Designing a minibinder against a Flavobacterium DUF6252 protein

The target is a DUF6252 family protein from Flavobacterium, with this sequence: MKKIIGLLAIFTLILSGCSSDGDGSDNNSSTYIKFKVNGQSYNYEPETIVSLKTLVDGYTGNGNTLKRISLWMPNEVATGTYPITDTPSDVETYNASYSSEGESIYIDGTSGTITITSVTDDYIKGTFSFSGDNEGATVNITNGEFKADKVTF

Its binding site spans several strands and their neighbouring loops, mixing aromatic and charged side chains. Against it lies a two-helix minibinder of 65 residues, which starts as: MSVEELKKKLKMAIDQLMTLYDDLNEAKKSNIPNRDGLIDHLEKLIEHKKKRIIVIIKKLREAMQ

Structure prediction before any mutation:
């Protein structure tokens, strides 16, 4: 099925860039945010918003079925691996959160990392994992991967 | 959760909410592709963050009695 966050813009750019060497990388034409919560896999459609910080956010469901993942990072990231902290947000920190209304899970990452593997004018790719506390119980987010189109104002 | 930890969570959530309102305002003024989709996403995220802030405030009030 279509993964269309900013697809129209990115798809147009890729198509007008080149046919033969543009190369056919299907991953460059699609976006995702994939991860596991305690071993269960999820794949959301991301939005990436770049203003004071970069936010990559995805959700599914609504009301009591709503689940959401958010990754906050600086605007001018380079490739590398960065610690996720629970320090109040500023332009230089990396923060992450996960929630599931139906399970009453709401965590902010207190440990873990975001690894930026690729940054272009058009998109950001990376991996992540983090853990947080939900009312005394640890929740682990593992095997995180994302590729999200940038939206800059 | 301690009062200090709740205050830290509250500050982070408020800072993030303020950033999201700025993003929403910029999106509304923009001509980017799929502008309406981005606005819808931001509005839903803002509502989610507001609900989380309310919960944090309630917990903070209980902890401070």
């Amino acid at each position: 099925m279509k993964k269309i966050i900013g697809l129209l813009a990115i798809f147009t750019l890729i198509l007008s860039g080149c046919s033969s060497d543009g190369d056919g990388s299907d991953n460059n034409s699609s976006t995702y945010i994939k991860f596991k919560v305690n071993g269960q896999s999820y794949n959301y459609e991301p939005e990436t918003i770049v203003s004071l910080k970069t936010l990559v956010d995805g959700y599914t469901g609504n009301g009591n079925t709503l689940k959401r993942i958010s990754l906050w990072m600086p605007n001018e990231v380079a490739t590398g691996t960065y610690p996720i902290t629970d320090t109040p947000s500023d332009v230089e920190t990396y923060n992450a959160s996960y929630s599931s209304e139906g399970e009453s899970i709401y965590i902010d990452g207190t440990s873990g990392t975001i690894t930026i593997t690729s940054v272009t004018d058009d998109y950001i790719k990376g991996t992540f994992s983090f853990s947080g506390d939900n009312e005394g119980a640890t929740v682990n987010i593992t095997n995180g991967e994302f590729k999200a189109d940038k939206v800059t104002f | 959760m301690s009062v200090e930890e709740l205050k830290k969570k509250l500050k982070m959530a408020i800072d993030q909410l303020m950033t999201l309102y700025d993003d929403l305002n910029e999106a509304k003024k923009s001509n980017i592709p799929n502008r309406d989709g981005l606005i819808d996403h931001l509005e839903k995220l803002i509502e989610h963050k507001k609900k989380r802030i309310i919960v944090i405030i309630k917990k903070l009030r209980e902890a401070m009695q």

All structures and binding outcomes here are computed predictions, and none comes from a laboratory experiment. Substitutions are always in the binder, and each variant is built on and compared with the running best, initially the starting design.

1. What happens with D to E at position 23 and A to I at position 27? In the first helix, D23 hydrogen-bonds to target S51 and A27 rests on target F153. Prediction: The modelled interaction gets weaker. E23 keeps the hydrogen bond and both new residues touch target F153, but binder L38 loses that ring, perhaps crowded out by the larger side chains.

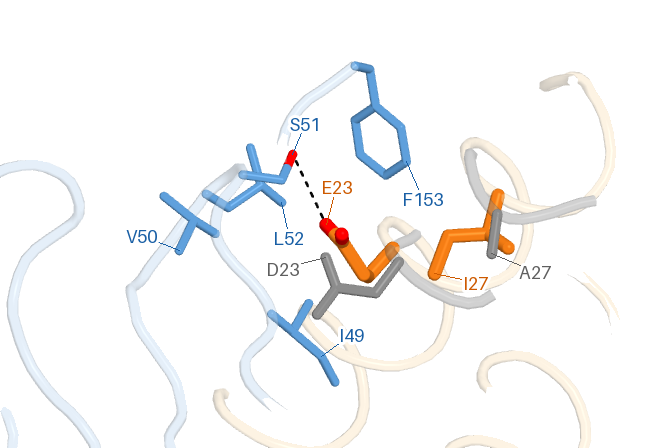
D to E at position 23 and A to I at position 27, with old side chains gray, new ones orange and target residues, including S51 and F153, blue. The close-ups each come from a single predicted structure, whose polar contacts are dashed; the discussion ignores those that don't recur across predictions.

2. How does the binder fare with D to Y at position 22 and A to R at position 27? D22 grazes target L52, and A27 meets target F153. Prediction: The modelled interaction becomes much weaker. Y22 lies against target S51 and L52, and R27 against F153, but the binder shifts and its E26, S30 and L38 all leave that ring. New hydrogen bonds from binder H48 apparently cannot compensate.

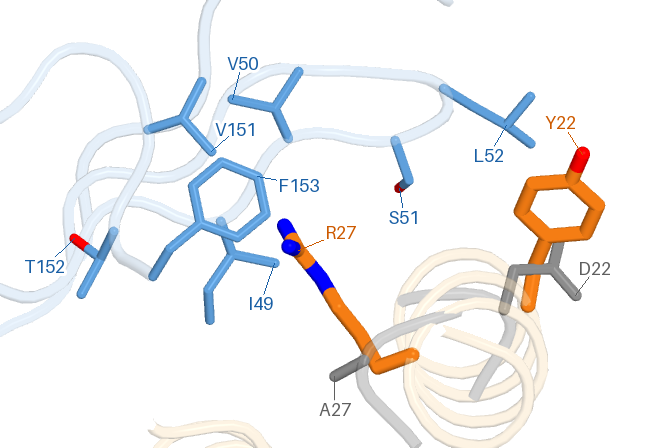
A to R at position 27 and D to Y at position 22, near target S51, L52 and F153.

3. What follows from L to I at position 45 and K to R at position 59? In the second helix, L45 touches target D57 and R68, while K59 forms a salt bridge with target E135. Prediction: This pair weakens the modelled interaction. R59 preserves the bridge, but I45 loses target R68. Isoleucine branches closer to the backbone than leucine, which may limit its reach.

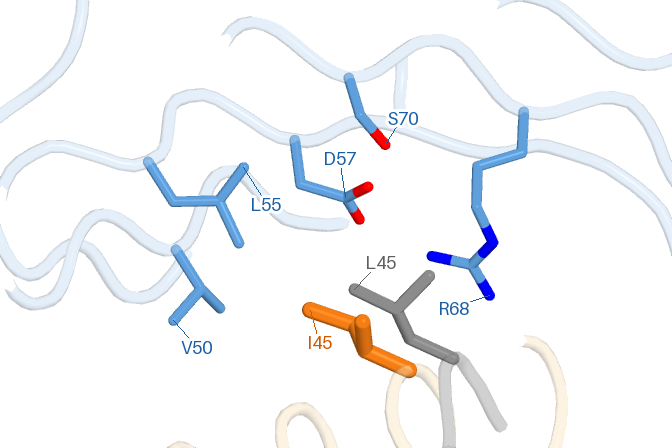
L to I at position 45, beside target D57 and R68.

4. What about L to F at position 20 with S to N at position 30? L20 sits against target W72, and S30, in the binder's loop, against target F153. Prediction: A much weaker modelled interaction results. F20 trades target W72 for I49 and L55, N30 has no stable partner, and binder E26, A27 and L38 lose target F153. The binder shifts, possibly to accommodate the rigid new ring.

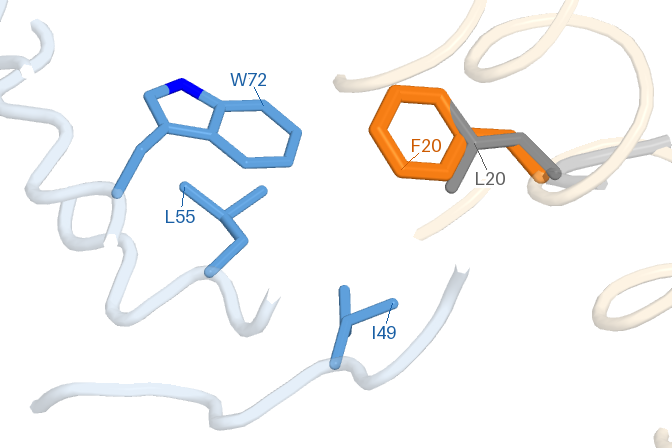
L to F at position 20, with the old binder overlaid on the new pose, near target I49, L55 and W72.

5. What comes of H to Y at position 41 and K to W at position 44? H41 touches target E47 and Y59 and hydrogen-bonds to D57; K44 only brushes target Y59 and R68. Prediction: The modelled interaction gets stronger, and this variant becomes the running best. Y41 keeps the hydrogen bond and meets target V50, while W44 covers target Y59, L66 and R68. The pose adjusts, adding a salt bridge from binder E26 to target K53, though binder L45 and H48 lose contacts. Tryptophan's broad ring plausibly suits this patch, but either substitution could carry the gain.

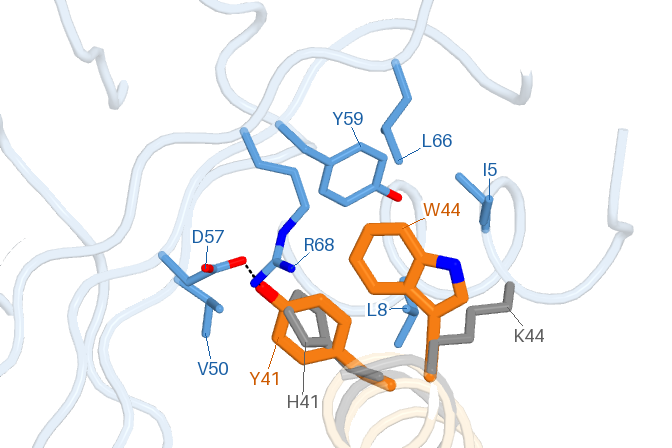
H to Y at position 41 and K to W at position 44, with the old binder overlaid on the new pose, near target V50, D57, Y59, L66 and R68.

6. Where do K to L at position 8 and Y to R at position 41 lead? K8 now touches target T87, while Y41 meets target V50 and hydrogen-bonds to D57. Prediction: Together they strengthen the modelled interaction, and both enter the running best. Binder L8 rests on target P88. R41 lies against target L8, V50 and Y59, hydrogen-bonds to the backbone of target T48 and D57, and forms a salt bridge with D57. Arginine's charge and multiple donors seem well matched here, although the leucine may also contribute.

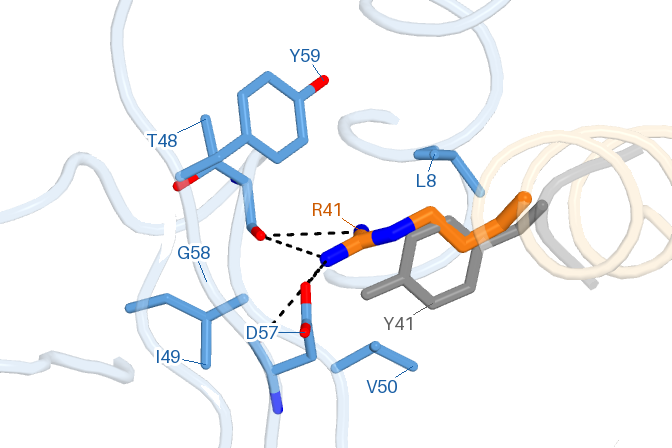
Y to R at position 41, among target L8, T48, V50, D57 and Y59.

7. What is the effect of D to A at position 15 and R to H at position 52? D15 skims target P88; R52 lies on target Y106 and pairs with the charge of D108. Prediction: The modelled interaction weakens. A15 has no lasting contact, and H52 touches and hydrogen-bonds to target Y106 but gives up the salt bridge. Binder K59 loses its bridge too. Shorter and mostly neutral, histidine is probably a poor stand-in beside an acid.

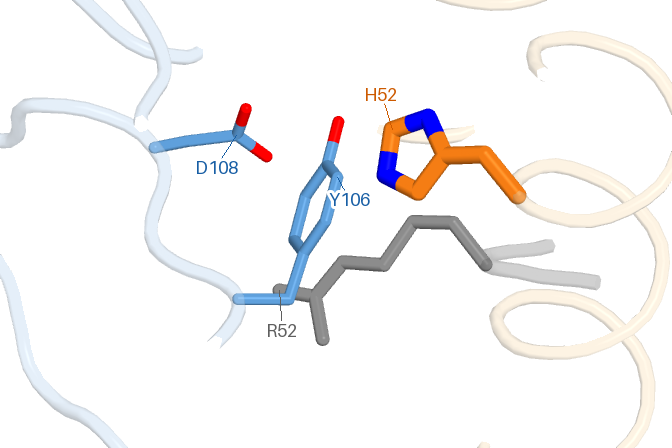
R to H at position 52, beside target Y106 and D108.

8. How do W to M at position 44 and L to W at position 45 play out? W44 covers target Y59, L66 and R68, and L45 currently touches target D57. Prediction: The modelled interaction gets far weaker. M44 retains only target Y59. In a shifted pose, W45 hydrogen-bonds to target D57 and reaches R68 and S70, yet a tryptophan one position along seemingly cannot replace the lost coverage.

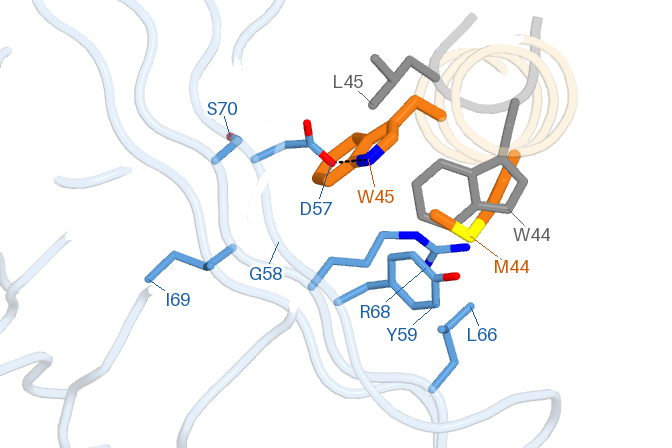
L to W at position 45 and W to M at position 44, near target D57, Y59, L66 and R68.

9. What do A to Y at position 13 and G to K at position 37 bring? A13 has no regular partner, and G37 just reaches target L7. Prediction: They make the modelled interaction weaker. K37 finds no steady contact. Y13 hydrogen-bonds to target D108 while binder R52 loses its bridge to that acid, which suggests competition. Binder R41 also loses its bond to the backbone of target D57.

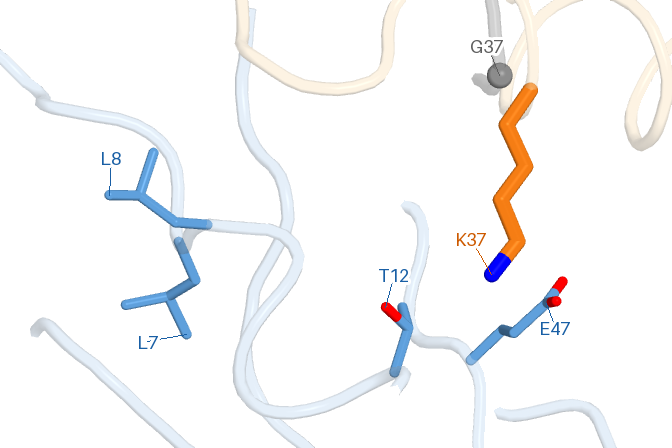
G to K at position 37, near target L7, L8 and E47.

10. What happens with D to N at position 22 and L to R at position 38? D22 now lacks a stable contact, whereas L38 nestles against target F11 and F153. Prediction: The modelled interaction comes out weaker. The binder adopts a different pose, with N22 grazing target S89 and R38 holding nothing consistently. A charged side chain probably fits poorly against these hydrophobic rings.

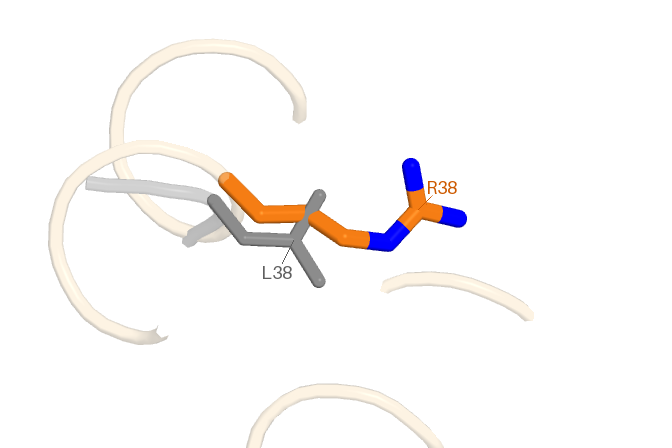
L to R at position 38, with the old binder overlaid on the new pose and no target residue close enough to draw.

11. What about T to S at position 19 with R to Y at position 41? T19 brushes target T54 and W72; R41 bonds to the target backbone and forms a salt bridge with D57. Prediction: Here the modelled interaction gets weaker. S19 hydrogen-bonds to target T54, and Y41 to target D57 while touching L7, F11, V50 and Y59. That packing may not repay the missing backbone bonds and charge pair, though binder K11, M12 and K59 lose contacts as well.

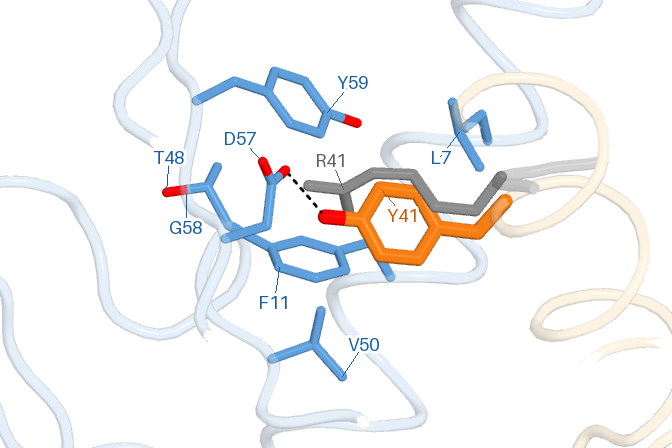
R to Y at position 41, among target L7, F11, V50, D57 and Y59.

12. How does the design respond to D to N at position 22 and E to V at position 47? Neither original residue touches the target consistently. Prediction: The modelled interaction is about unchanged, and the running best stays. Neither replacement engages the target either. Since N22 appears tolerated here, R38 is the likelier cause of the loss in variant 10.

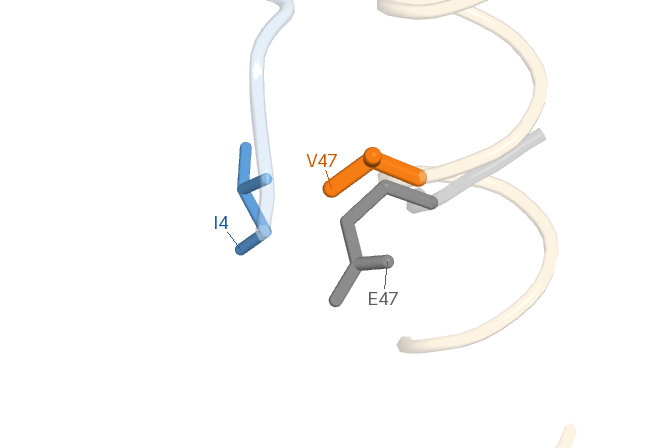
E to V at position 47, with target I4.

13. What follows from K to E at position 11 and Q to V at position 16? K11 leans on target P88, and Q16 on target W72. Prediction: The modelled interaction weakens sharply. The binder sits differently, with V16 on target P88 and E11 lacking a steady partner. Valine may be too short to hold target W72, and glutamate may be repelled by target D86.

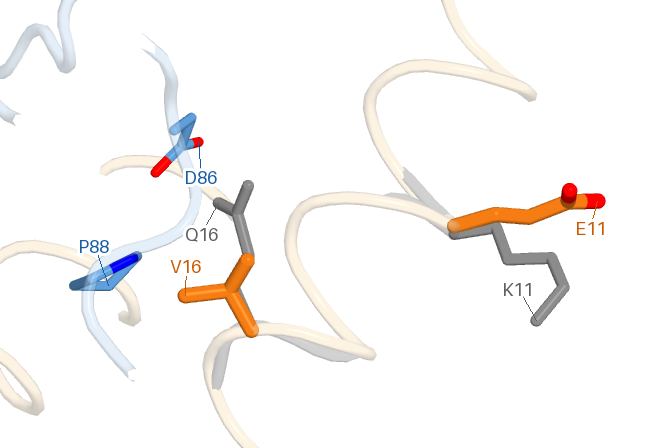
Q to V at position 16 and K to E at position 11, with the old binder overlaid on the new pose, near target D86 and P88.

14. What comes of Q to Y at position 16 and H to D at position 48? Q16 contacts target W72, while H48 lightly touches target L66, R68 and E101. Prediction: The result is a far weaker modelled interaction. Y16 meets target W72 and N95, and D48 forms a salt bridge with target R68. However, the binder shifts: its K11 loses target P88, its M12 loses N95 and its R41 loses the T48 backbone. The new contacts may displace more useful ones.

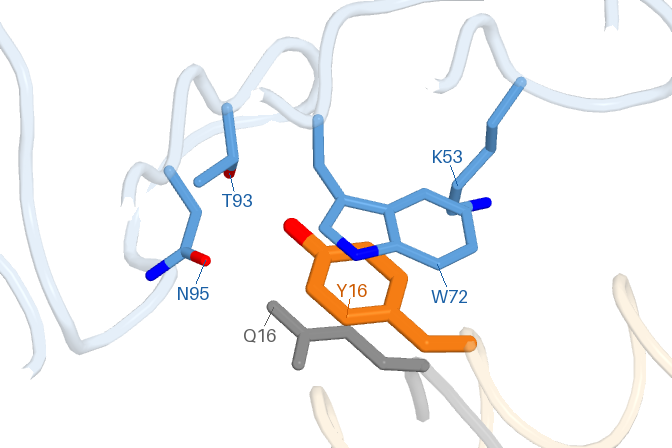
Q to Y at position 16, beside target W72 and N95.

15. Where do P to V at position 33 and D to W at position 40 lead? P33 grazes target I14, and D40 skims target K3 and L7. Prediction: The modelled interaction gets much weaker. V33 has no stable contact, W40 reaches target Y59, and binder K11 and M12 lose contacts as the pose moves. Added bulk or a loop loosened by losing proline could be responsible.

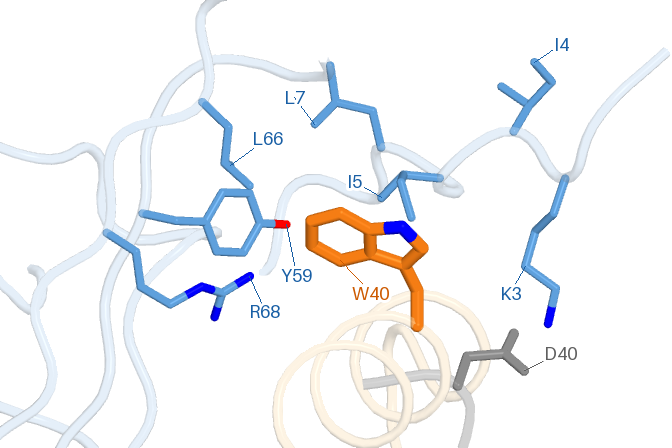
D to W at position 40, near target K3, L7 and Y59.

16. What is the effect of M to Y at position 12 and P to Y at position 33? M12 fits among target D86, P88, N95 and D108; P33 just reaches target I14. Prediction: These substitutions greatly weaken the modelled interaction. Y12 keeps target P88 and N95 and adds T93, but loses both aspartates, while Y33 finds no lasting partner. Flexible methionine may fit better than a flat ring, though removing proline could also matter.

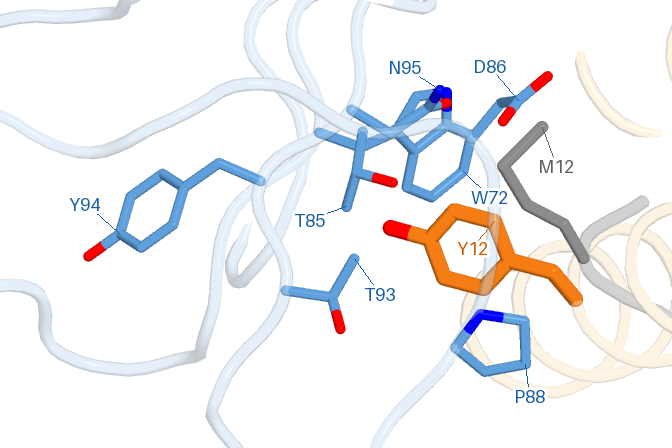
M to Y at position 12, among target D86, P88, T93 and N95.

17. How do T to G at position 19 and R to H at position 41 play out? T19 lightly touches target T54 and W72, and R41 engages target L8, T48, V50, D57 and Y59. Prediction: The modelled interaction becomes far weaker. No reliable pose emerges, so contacts cannot explain why. Glycine may destabilize the helix, and histidine lacks arginine's reach.

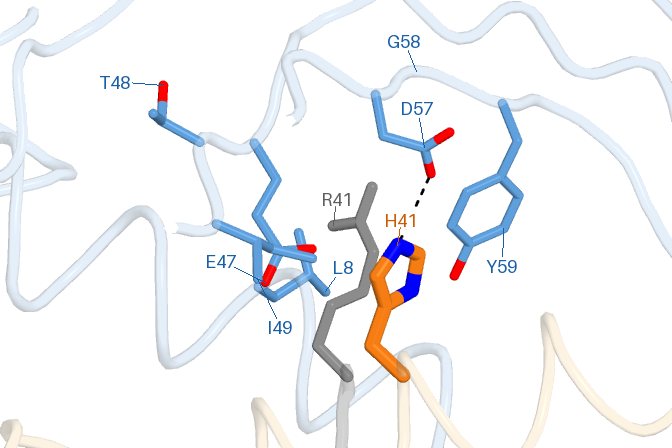
R to H at position 41, with target T48, D57 and Y59.

18. What do E to D at position 5 and I to K at position 32 bring? E5 has no consistent partner, while I32 lies against target F153. Prediction: A weaker modelled interaction follows. D5 is likewise unengaged, and K32 only brushes target T152 and F153. The loss of hydrophobic packing from the loop is the likely cost.

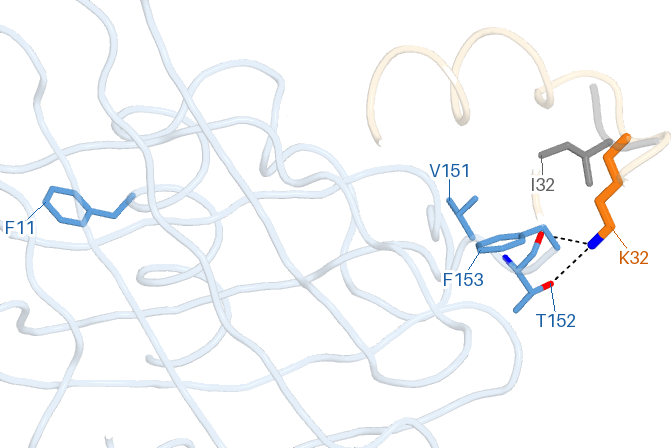
I to K at position 32, near target T152 and F153.

19. What happens with L to W at position 20 and A to L at position 27? L20 rests on target W72, and A27 now only grazes target F153. Prediction: The modelled interaction gets much weaker. The binder cannot be placed with confidence, leaving no contacts to interpret. Crowding is plausible, as every variant enlarging either position loses ground.

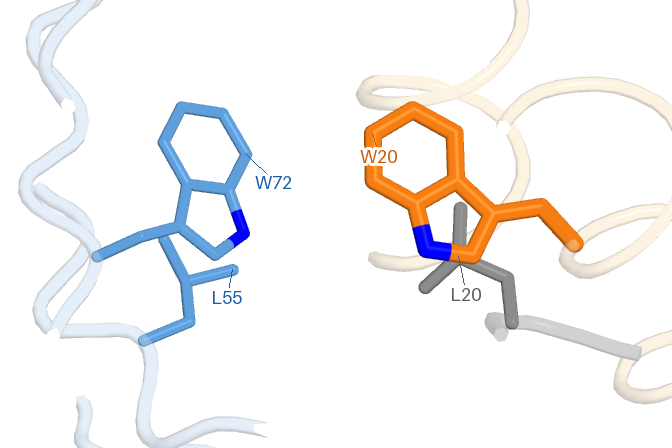
L to W at position 20, with target L55 and W72.

The overall best is variant 6, carrying K to L at position 8, H to R at position 41 and K to W at position 44. Its modelled interaction is much stronger than the starting design's, and its interface is predicted with confidence.

Its sequence is: MSVEELKLKLKMAIDQLMTLYDDLNEAKKSNIPNRDGLIDRLEWLIEHKKKRIIVIIKKLREAMQ

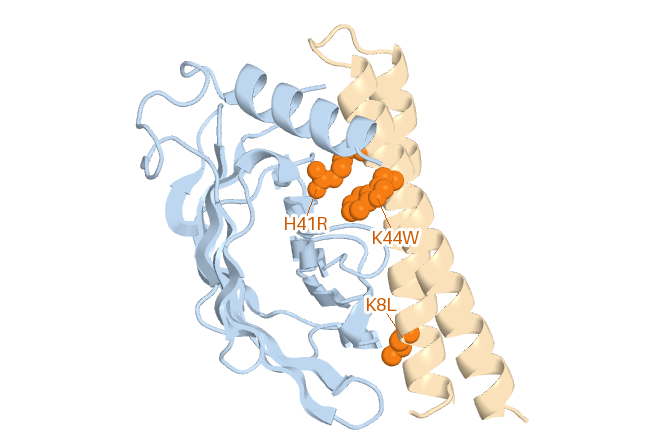
The final complex, with the target pale blue, the binder pale orange and side chains that differ from the start as orange spheres.

What does this target want from a binder? Because substitutions come in pairs, preferences at single positions remain inferences. On the second helix, the predictions favor arginine at 41 for target D57 and the nearby backbone, and tryptophan at 44 across target Y59, L66 and R68. They also favor keeping leucine at 45 and positive charges at 52 and 59, facing target D108 and E135.

On the first helix, the favored arrangement has binder L8, K11 and flexible M12 around target P88, with binder Q16 and L20 on target W72. In and around the loop, it keeps proline at 33 and hydrophobic residues at 32 and 38 against target F153. The predictions argue against extra bulk at 20 and 27, charge at 32 and 38, and new contacts gained at the expense of established packing and salt bridges.